# Mutating a minibinder against a Streptococcus suis serine protease

The target is a serine protease from Streptococcus suis.

Target sequence: MKITTPSRKTQTANTANARLGIYRNTYDLVGRQFLMVSNSINLYGRWEYEYGTITEVRYDGLLQTNITGVKGQSGSPVVVDGRIIGVVSNIDSNSKIVITPLTTEMKTQLFDKNGIKNIDIY

Starting binder sequence: MKNIRIIISIEEGQKIEYLLEKDEKTGESVLNIIIKEYDPKEDIEYVAIVKMSQPGFTEEDAKLLQGKFAEIVQKSLGLSPENVKVIEEEN

Predicted structure:
Amino acid sequence: MKITTPSRKTQTANTANARLGIYRNTYDLVGRQFLMVSNSINLYGRWEYEYGTITEVRYDGLLQTNITGVKGQSGSPVVVDGRIIGVVSNIDSNSKIVITPLTTEMKTQLFDKNGIKNIDIY
Amino acid sequence: MKNIRIIISIEEGQKIEYLLEKDEKTGESVLNIIIKEYDPKEDIEYVAIVKMSQPGFTEEDAKLLQGKFAEIVQKSLGLSPENVKVIEEEN
């Protein structure tokens, strides 16, 4: 575990190692438990990992979840089976977090055009 | 390689940083996704880190992914350019 120590007091609670998690079919993520790596202290002032379940792939390709979030958690990496599969992008009308998944289109546009190899697709 | 740090200010006291580094033991490029929240009451900065690397992950791969993560967050939140800083650090 790495600890970053600025001049002020620092507490590192969460450190994880992960690979990229690009799924050929994001529907395969439905029903999977994810970990949102976030620092947001819950309502009761307790610091904890946030676990949730991906419940649906939205029409726009974003992933619906069953956990309530706040705007400050946007950008938090989302991990499934040791793989970062996306980032928290927004909350829906029911205050549930929504995930922008890493997609094969992203891989093709970004990595394959530049000769990038060895990125597994699941 | 130069260490490129992208700092995104999400909310007051809340930041995400994307920092490229090289793992001394494996020689692999590692993208650190660093989630920071400052609690002014306790004067404590809370830090959570996800270290992402893959076999064969080149410096160029890491830079492209770093930029993509930052882009997703910036666009998803509609952040102004003033909320995003890019710092090149010598290594």
């Amino acid at each position: 575990m790495k600890i970053t120590t600025p001049s002020r007091k620092t507490q590192t609670a969460n450190t994880a190692n992960a690979r990229l998690g690009i799924y050929r079919n994001t529907y395969d993520l439905v029903g999977r438990q994810f970990l949102m790596v976030s620092n947001s202290i819950n309502l009761y002032g307790r610091w904890e990992y946030e676990y949730g379940t991906i419940t649906e792939v939205r029409y726009d390709g974003l992933l619906q979840t069953n956990i309530t979030g706040v705007k400050g958690q946007s950008g938090s990496p989302v991990v499934v089976d040791g793989r970062i599969i996306g980032v928290v992008s927004n909350i829906d009308s029911n205050s549930k977090i929504v995930i922008t998944p890493l997609t094969t289109e992203m891989k093709t546009q970004l990595f394959d055009k530049n000769g990038i190899k060895n990125i597994d697709i699941y | 390689m130069k260490n490129i740090r992208i700092i995104i200010s999400i909310e007051e006291g809340q930041k995400i940083e994307y920092l490229l580094e090289k793992d001394e033991k494996t020689g692999e490029s590692v993208l650190n996704i660093i989630i920071k929240e400052y609690d002014p009451k306790e004067d404590i900065e809370y830090v959570a880190i996800v270290k992402m690397s893959q076999p064969g992950f080149t410096e160029e791969d890491a830079k492209l992914l770093q930029g993509k993560f930052a882009e997703i967050v910036q666009k998803s939140l509609g952040l102004s350019p003033e909320n995003v800083k890019v710092i090149e650090e010598e290594n």

Nothing here is measured in a lab: every structure and every effect is a computed prediction.

## Strand 4 and the helix

Q: Binder Tyr46, on strand 4, touches target Gln11, Asn39, Ile41 and Trp47. Is predicted binding diminished in the Tyr46Leu candidate?

A: Yes, diminished. Leucine keeps the other contacts, including a backbone hydrogen bond to target Asn39, but loses target Trp47, probably because it lacks tyrosine's reach. The starting design remains the baseline, the best design so far, on which each candidate is built.

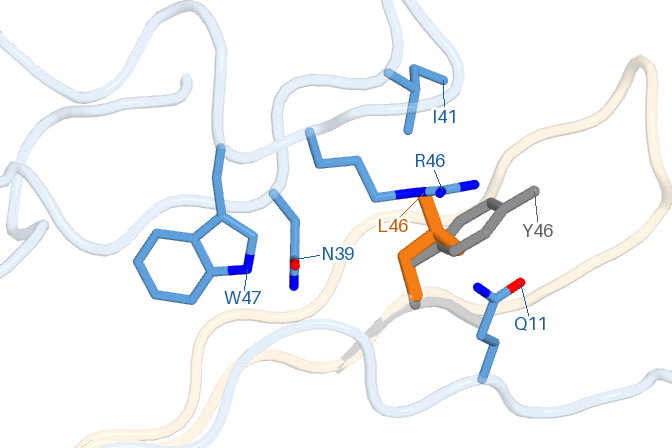
Tyr46Leu, with the old side chain in gray, the new one in orange, and target Gln11, Asn39, Ile41 and Trp47 in blue. Each close-up shows one of several predicted models, with close polar atoms joined by dashes; the text counts only contacts that most of the models share.

Q: Binder Leu64, on the helix, rests against target Phe111. Rate Leu64Val for predicted binding: helps, hurts, or neutral?

A: Hurts. Valine meets target Leu110 and Asn114 instead. New contacts form elsewhere, but binder Phe69 loses target Ile84 and binder Val73 loses target Gly75. The shorter, β-branched side chain may seat the helix less well.

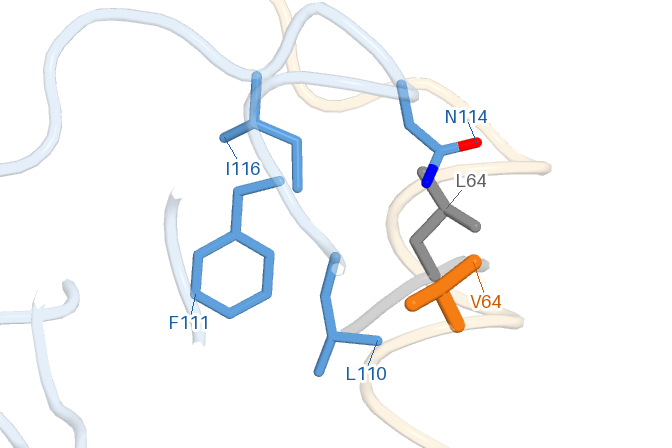
Leu64Val beside target Leu110, Phe111, Asn114 and Ile116.

Q: Binder Met52, on strand 4, lies against target Arg19, Leu20 and Ile84. What happens to predicted binding with Met52Gln?

A: It gets much weaker, and no reliable bound arrangement emerges. Glutamine is close to methionine in size, but its polar amide is probably costly to bury against leucine and isoleucine.

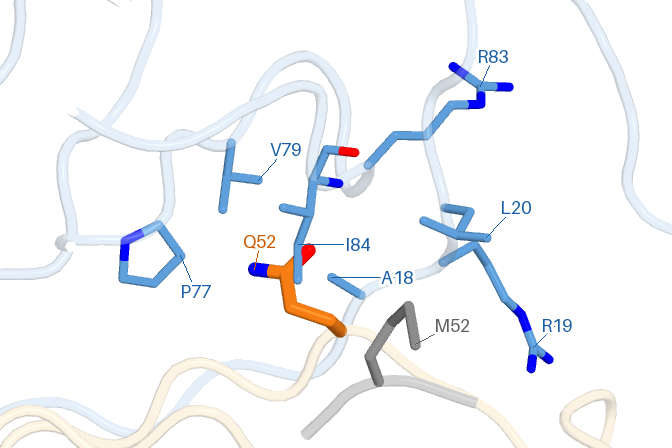
Met52Gln laid onto the baseline's pose, near target Arg19, Leu20 and Ile84.

Q: Binder Tyr46 reaches target Ile41 and Trp47 as well as Gln11 and Asn39. Is predicted binding diminished in Tyr46Trp?

A: Yes, diminished. Tryptophan touches target Gln11 and Ala13 and keeps the backbone bond to Asn39, but leaves Ile41 and Trp47. Since leucine also falls short, the site seems to suit tyrosine's particular shape.

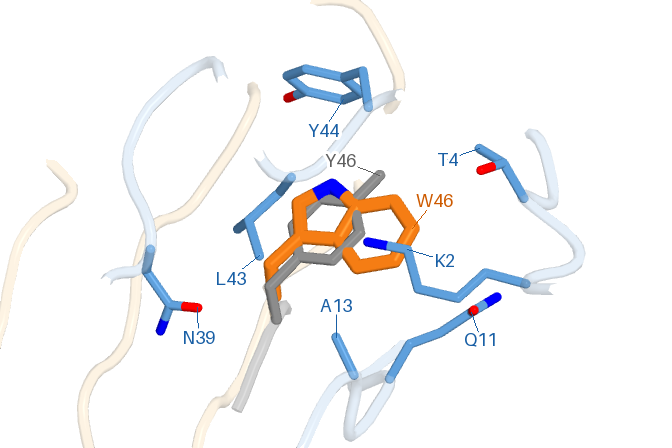
Tyr46Trp with target Gln11, Ala13 and Asn39.

Q: Binder Ile44, on strand 4, leans on target Lys9. Rate Ile44Asp: is it predicted to help, hurt, or be neutral?

A: It hurts badly, leaving the binder's placement uncertain. Aspartate might seem a natural partner for lysine, but isoleucine probably uses the lysine's hydrocarbon stem, and aspartate is also a poor strand former.

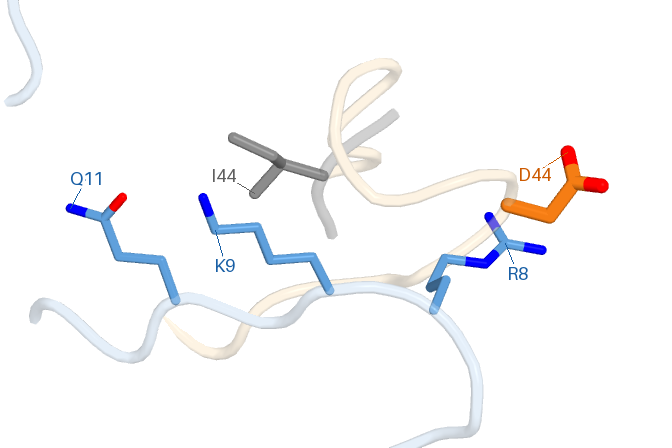
Ile44Asp laid onto the baseline's pose, near target Arg8, Lys9 and Gln11.

## Across the binder's sheet

Q: Binder Glu21, on strand 2, has no consistent contact with the target. What happens to predicted binding if we go with Glu21Tyr?

A: Nothing really; it is roughly unchanged. Binder Phe57 picks up target Ile119, but the tyrosine finds no lasting partner, which probably explains the tolerance. The mutation is not kept.

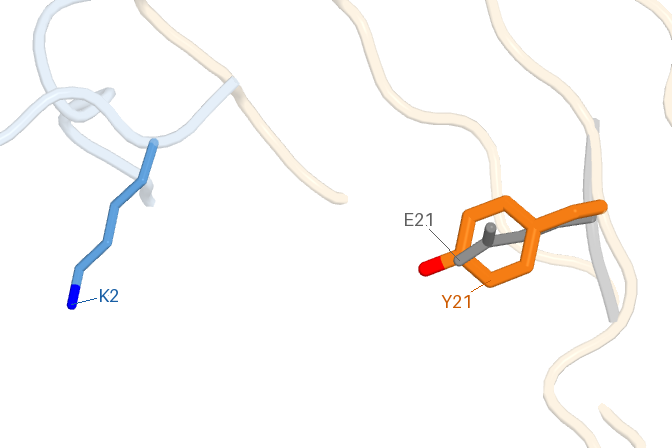
Glu21Tyr shown with target Lys2.

Q: Binder Val50, on strand 4, nestles among target Val37, Pro77 and Ile84. Is predicted binding diminished in Val50Glu?

A: Yes, greatly, and the complex cannot be modelled with confidence. The likely cause is a charged group pushed into a nonpolar patch, where it would shed water without compensation.

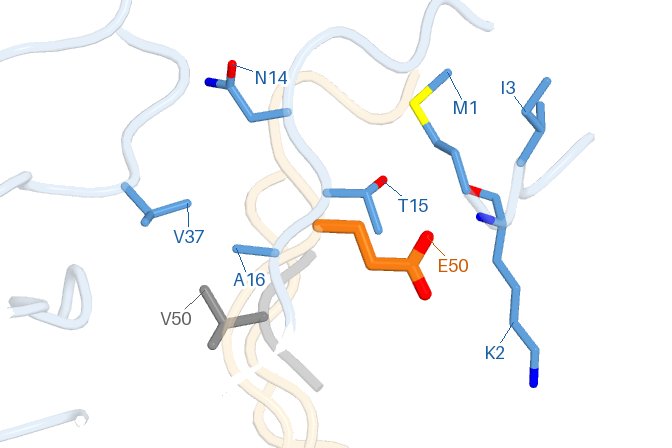
Val50Glu laid onto the baseline's pose, with target Asn14, Thr15, Ala16 and Val37.

Q: Binder Ile10, on strand 1, only grazes target Lys71 and Ser74. Rate Ile10Asn for predicted binding: helps, hurts, or neutral?

A: Neutral. Asparagine still brushes target Lys71. Binder Glu11 loses that lysine, while binder Ile49 and Phe57 gain target Thr15 and Ile119, respectively. So marginal a position probably contributes little, and the baseline stays.

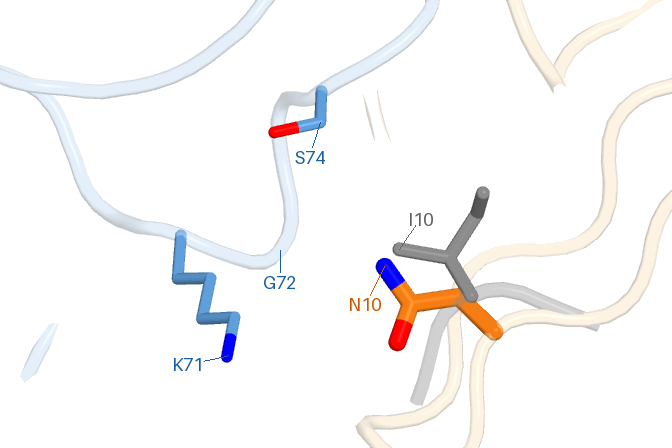
Ile10Asn near target Lys71, Gly72 and Ser74.

## Strand 4 along target Ala16 to Leu20

Q: Binder Lys51 pairs its backbone with those of target Ala16 and Ala18. What happens to predicted binding with Lys51Leu?

A: It gets far weaker, with no dependable docking. Leucine could in principle make the same backbone hydrogen bonds, so the contacts do not explain this result.

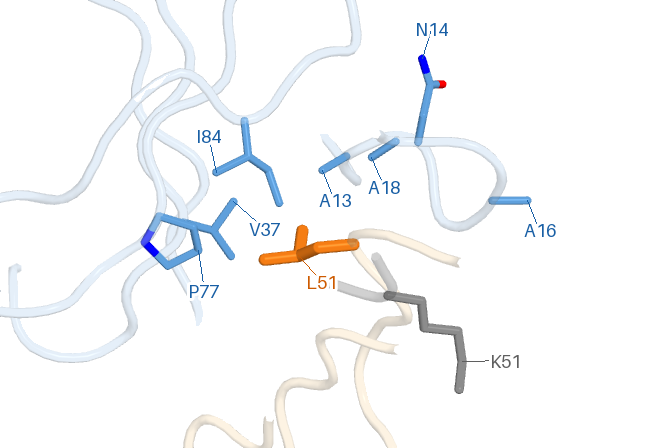
Lys51Leu with target Asn14, Ala16 and Ala18.

Q: Binder Met52 sits against target Arg19, Leu20 and Ile84. Is predicted binding diminished in Met52Leu?

A: No; it is enhanced. Leucine touches the same residues, so the contacts alone do not explain the gain. It stays nonpolar, unlike glutamine, and may fill the site with less flexibility to lose than methionine. This candidate becomes the baseline.

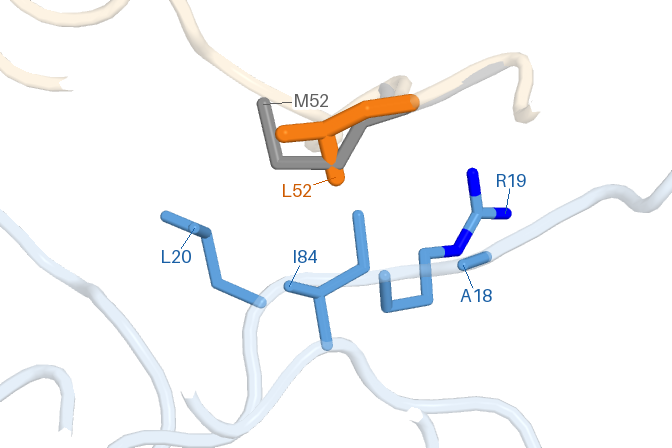
Met52Leu among target Ala18, Arg19, Leu20 and Ile84.

Q: Binder Leu52 now covers target Arg19, Leu20 and Ile84. Rate Leu52Asn for predicted binding: helps, hurts, or neutral?

A: Hurts severely, and the binder has no convincing position on the target. Asparagine echoes glutamine, strengthening the inference that this site needs a hydrophobic side chain. Leucine stays.

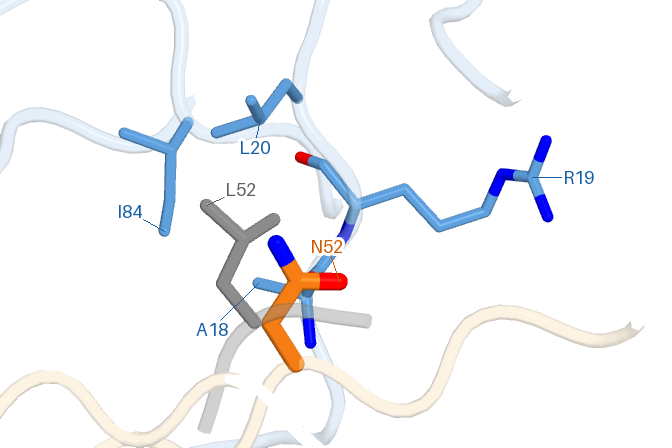
Leu52Asn among target Ala18, Arg19, Leu20 and Ile84.

Q: Binder Val50 contacts target Val37, Pro77 and Ile84. What happens to predicted binding if we go with Val50Tyr?

A: It gets much weaker. Tyrosine keeps target Val37 and Pro77 but loses Ile84. Despite some new contacts elsewhere, binder Ile35 loses target Pro77 and its backbone bond to target Asn39, and binder Glu37 also leaves that asparagine. The ring probably crowds a site suited to something small and nonpolar.

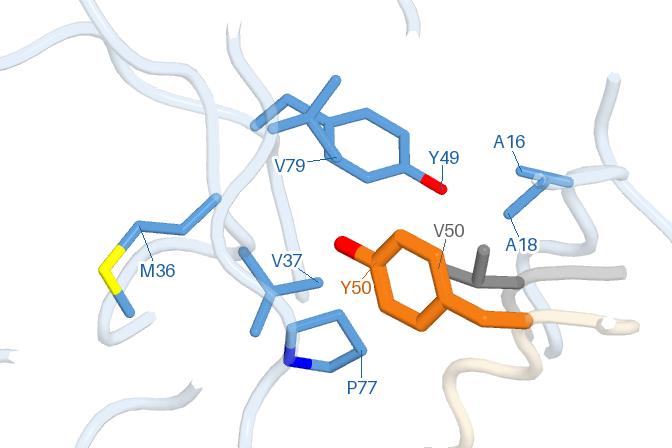
Val50Tyr with target Met36, Val37, Pro77 and Val79.

Q: Binder Ser53 pairs backbones with target Ala18 and hydrogen-bonds to target Arg19. Is predicted binding diminished in Ser53Gly?

A: No, it is essentially undiminished. Glycine loses the bonds to target Arg19 but keeps the pairing with Ala18, and binder Ser76 gains target Thr100. The backbone seems to matter more than the hydroxyl here. The baseline retains serine.

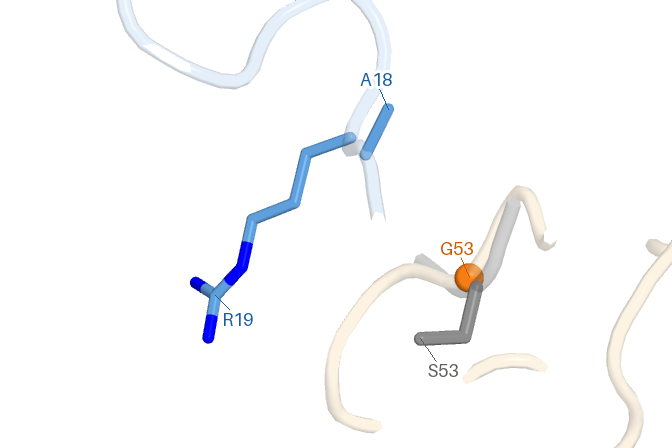
Ser53Gly beside target Ala18 and Arg19.

## Strands 2 and 3

Q: Binder Tyr18, on strand 2, makes only glancing contact with target Gly75. Rate Tyr18Asn for predicted binding: helps, hurts, or neutral?

A: Hurts a great deal. Asparagine makes no lasting target contact, and losses spread: binder Asp39 leaves target Ile41, binder Ile49 unpairs from target Asn14, and binder Leu65 leaves target Phe111. The ring may brace the binder's own fold.

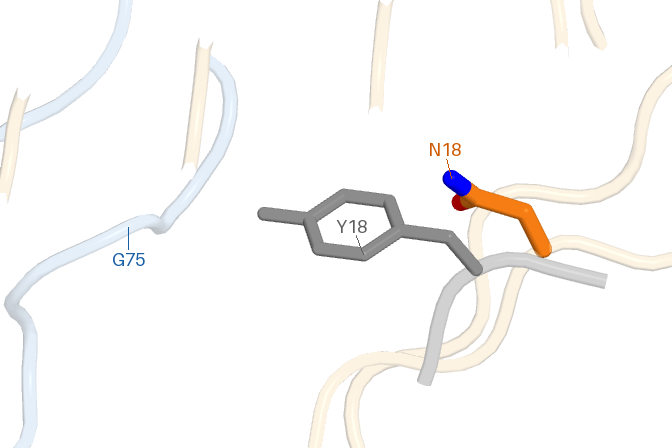
Tyr18Asn near target Gly75.

Q: Binder Ile33, on strand 3, presses against target Pro77. What happens to predicted binding with Ile33Gly?

A: It drops sharply, and no trustworthy complex emerges. Glycine removes the side chain that covers the proline and probably loosens the strand too.

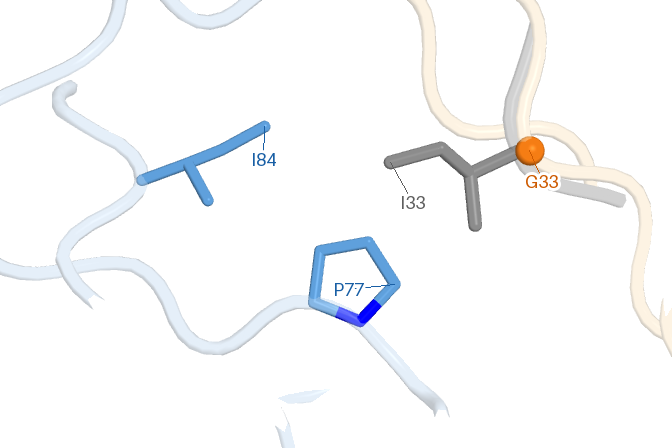
Ile33Gly with target Pro77 and Ile84.

Q: Binder Glu37, on strand 3, lies against target Asn39 and Ile41. Is predicted binding diminished in Glu37Ala?

A: No; it is enhanced. Alanine keeps both contacts, binder Glu11 gains a hydrogen bond to the backbone of target Gly72, and binder Ile35 reaches target Ser38. A small, uncharged side chain may settle more easily beside the target's isoleucine. The mutation joins the baseline.

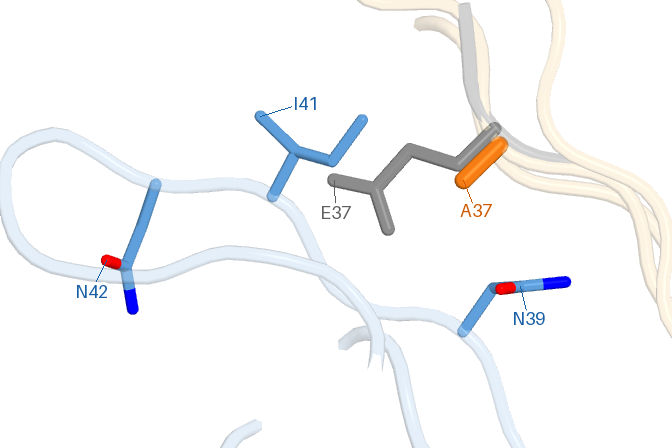
Glu37Ala beside target Asn39, Ile41 and Asn42.

## The whole interface

The best design overall is Glu37Ala/Met52Leu, predicted to bind far better than the start.

Final sequence: MKNIRIIISIEEGQKIEYLLEKDEKTGESVLNIIIKAYDPKEDIEYVAIVKLSQPGFTEEDAKLLQGKFAEIVQKSLGLSPENVKVIEEEN

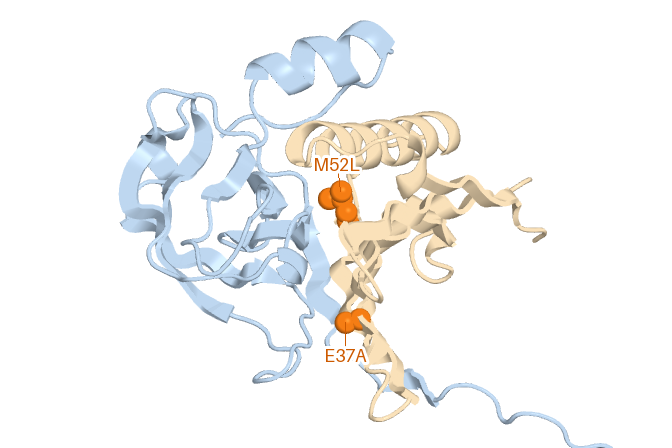
The final complex, with the target in pale blue, the binder in pale orange, and the Glu37Ala/Met52Leu side chains as orange spheres.

The predictions favor a binder whose strand 4 pairs its backbone along target Lys9 to Ala18, while its helix covers a nonpolar surface that includes target Val87, Leu110 and Phe111. On that binder strand, they favor isoleucine at 44, tyrosine at 46, compact valine at 50 and hydrophobic leucine at 52. Elsewhere on the binder, they favor isoleucine at 33, small alanine at 37 and leucine over valine at 64. Binder Tyr18 and Lys51 appear worth keeping, although their direct contacts do not show why.

Binder positions 10, 21 and 53 tolerate the mutations tried. The changes to avoid, by these predictions, are a negative charge at 44 or 50, a polar amide at 18 or 52, a bulky ring at 50, and glycine at 33.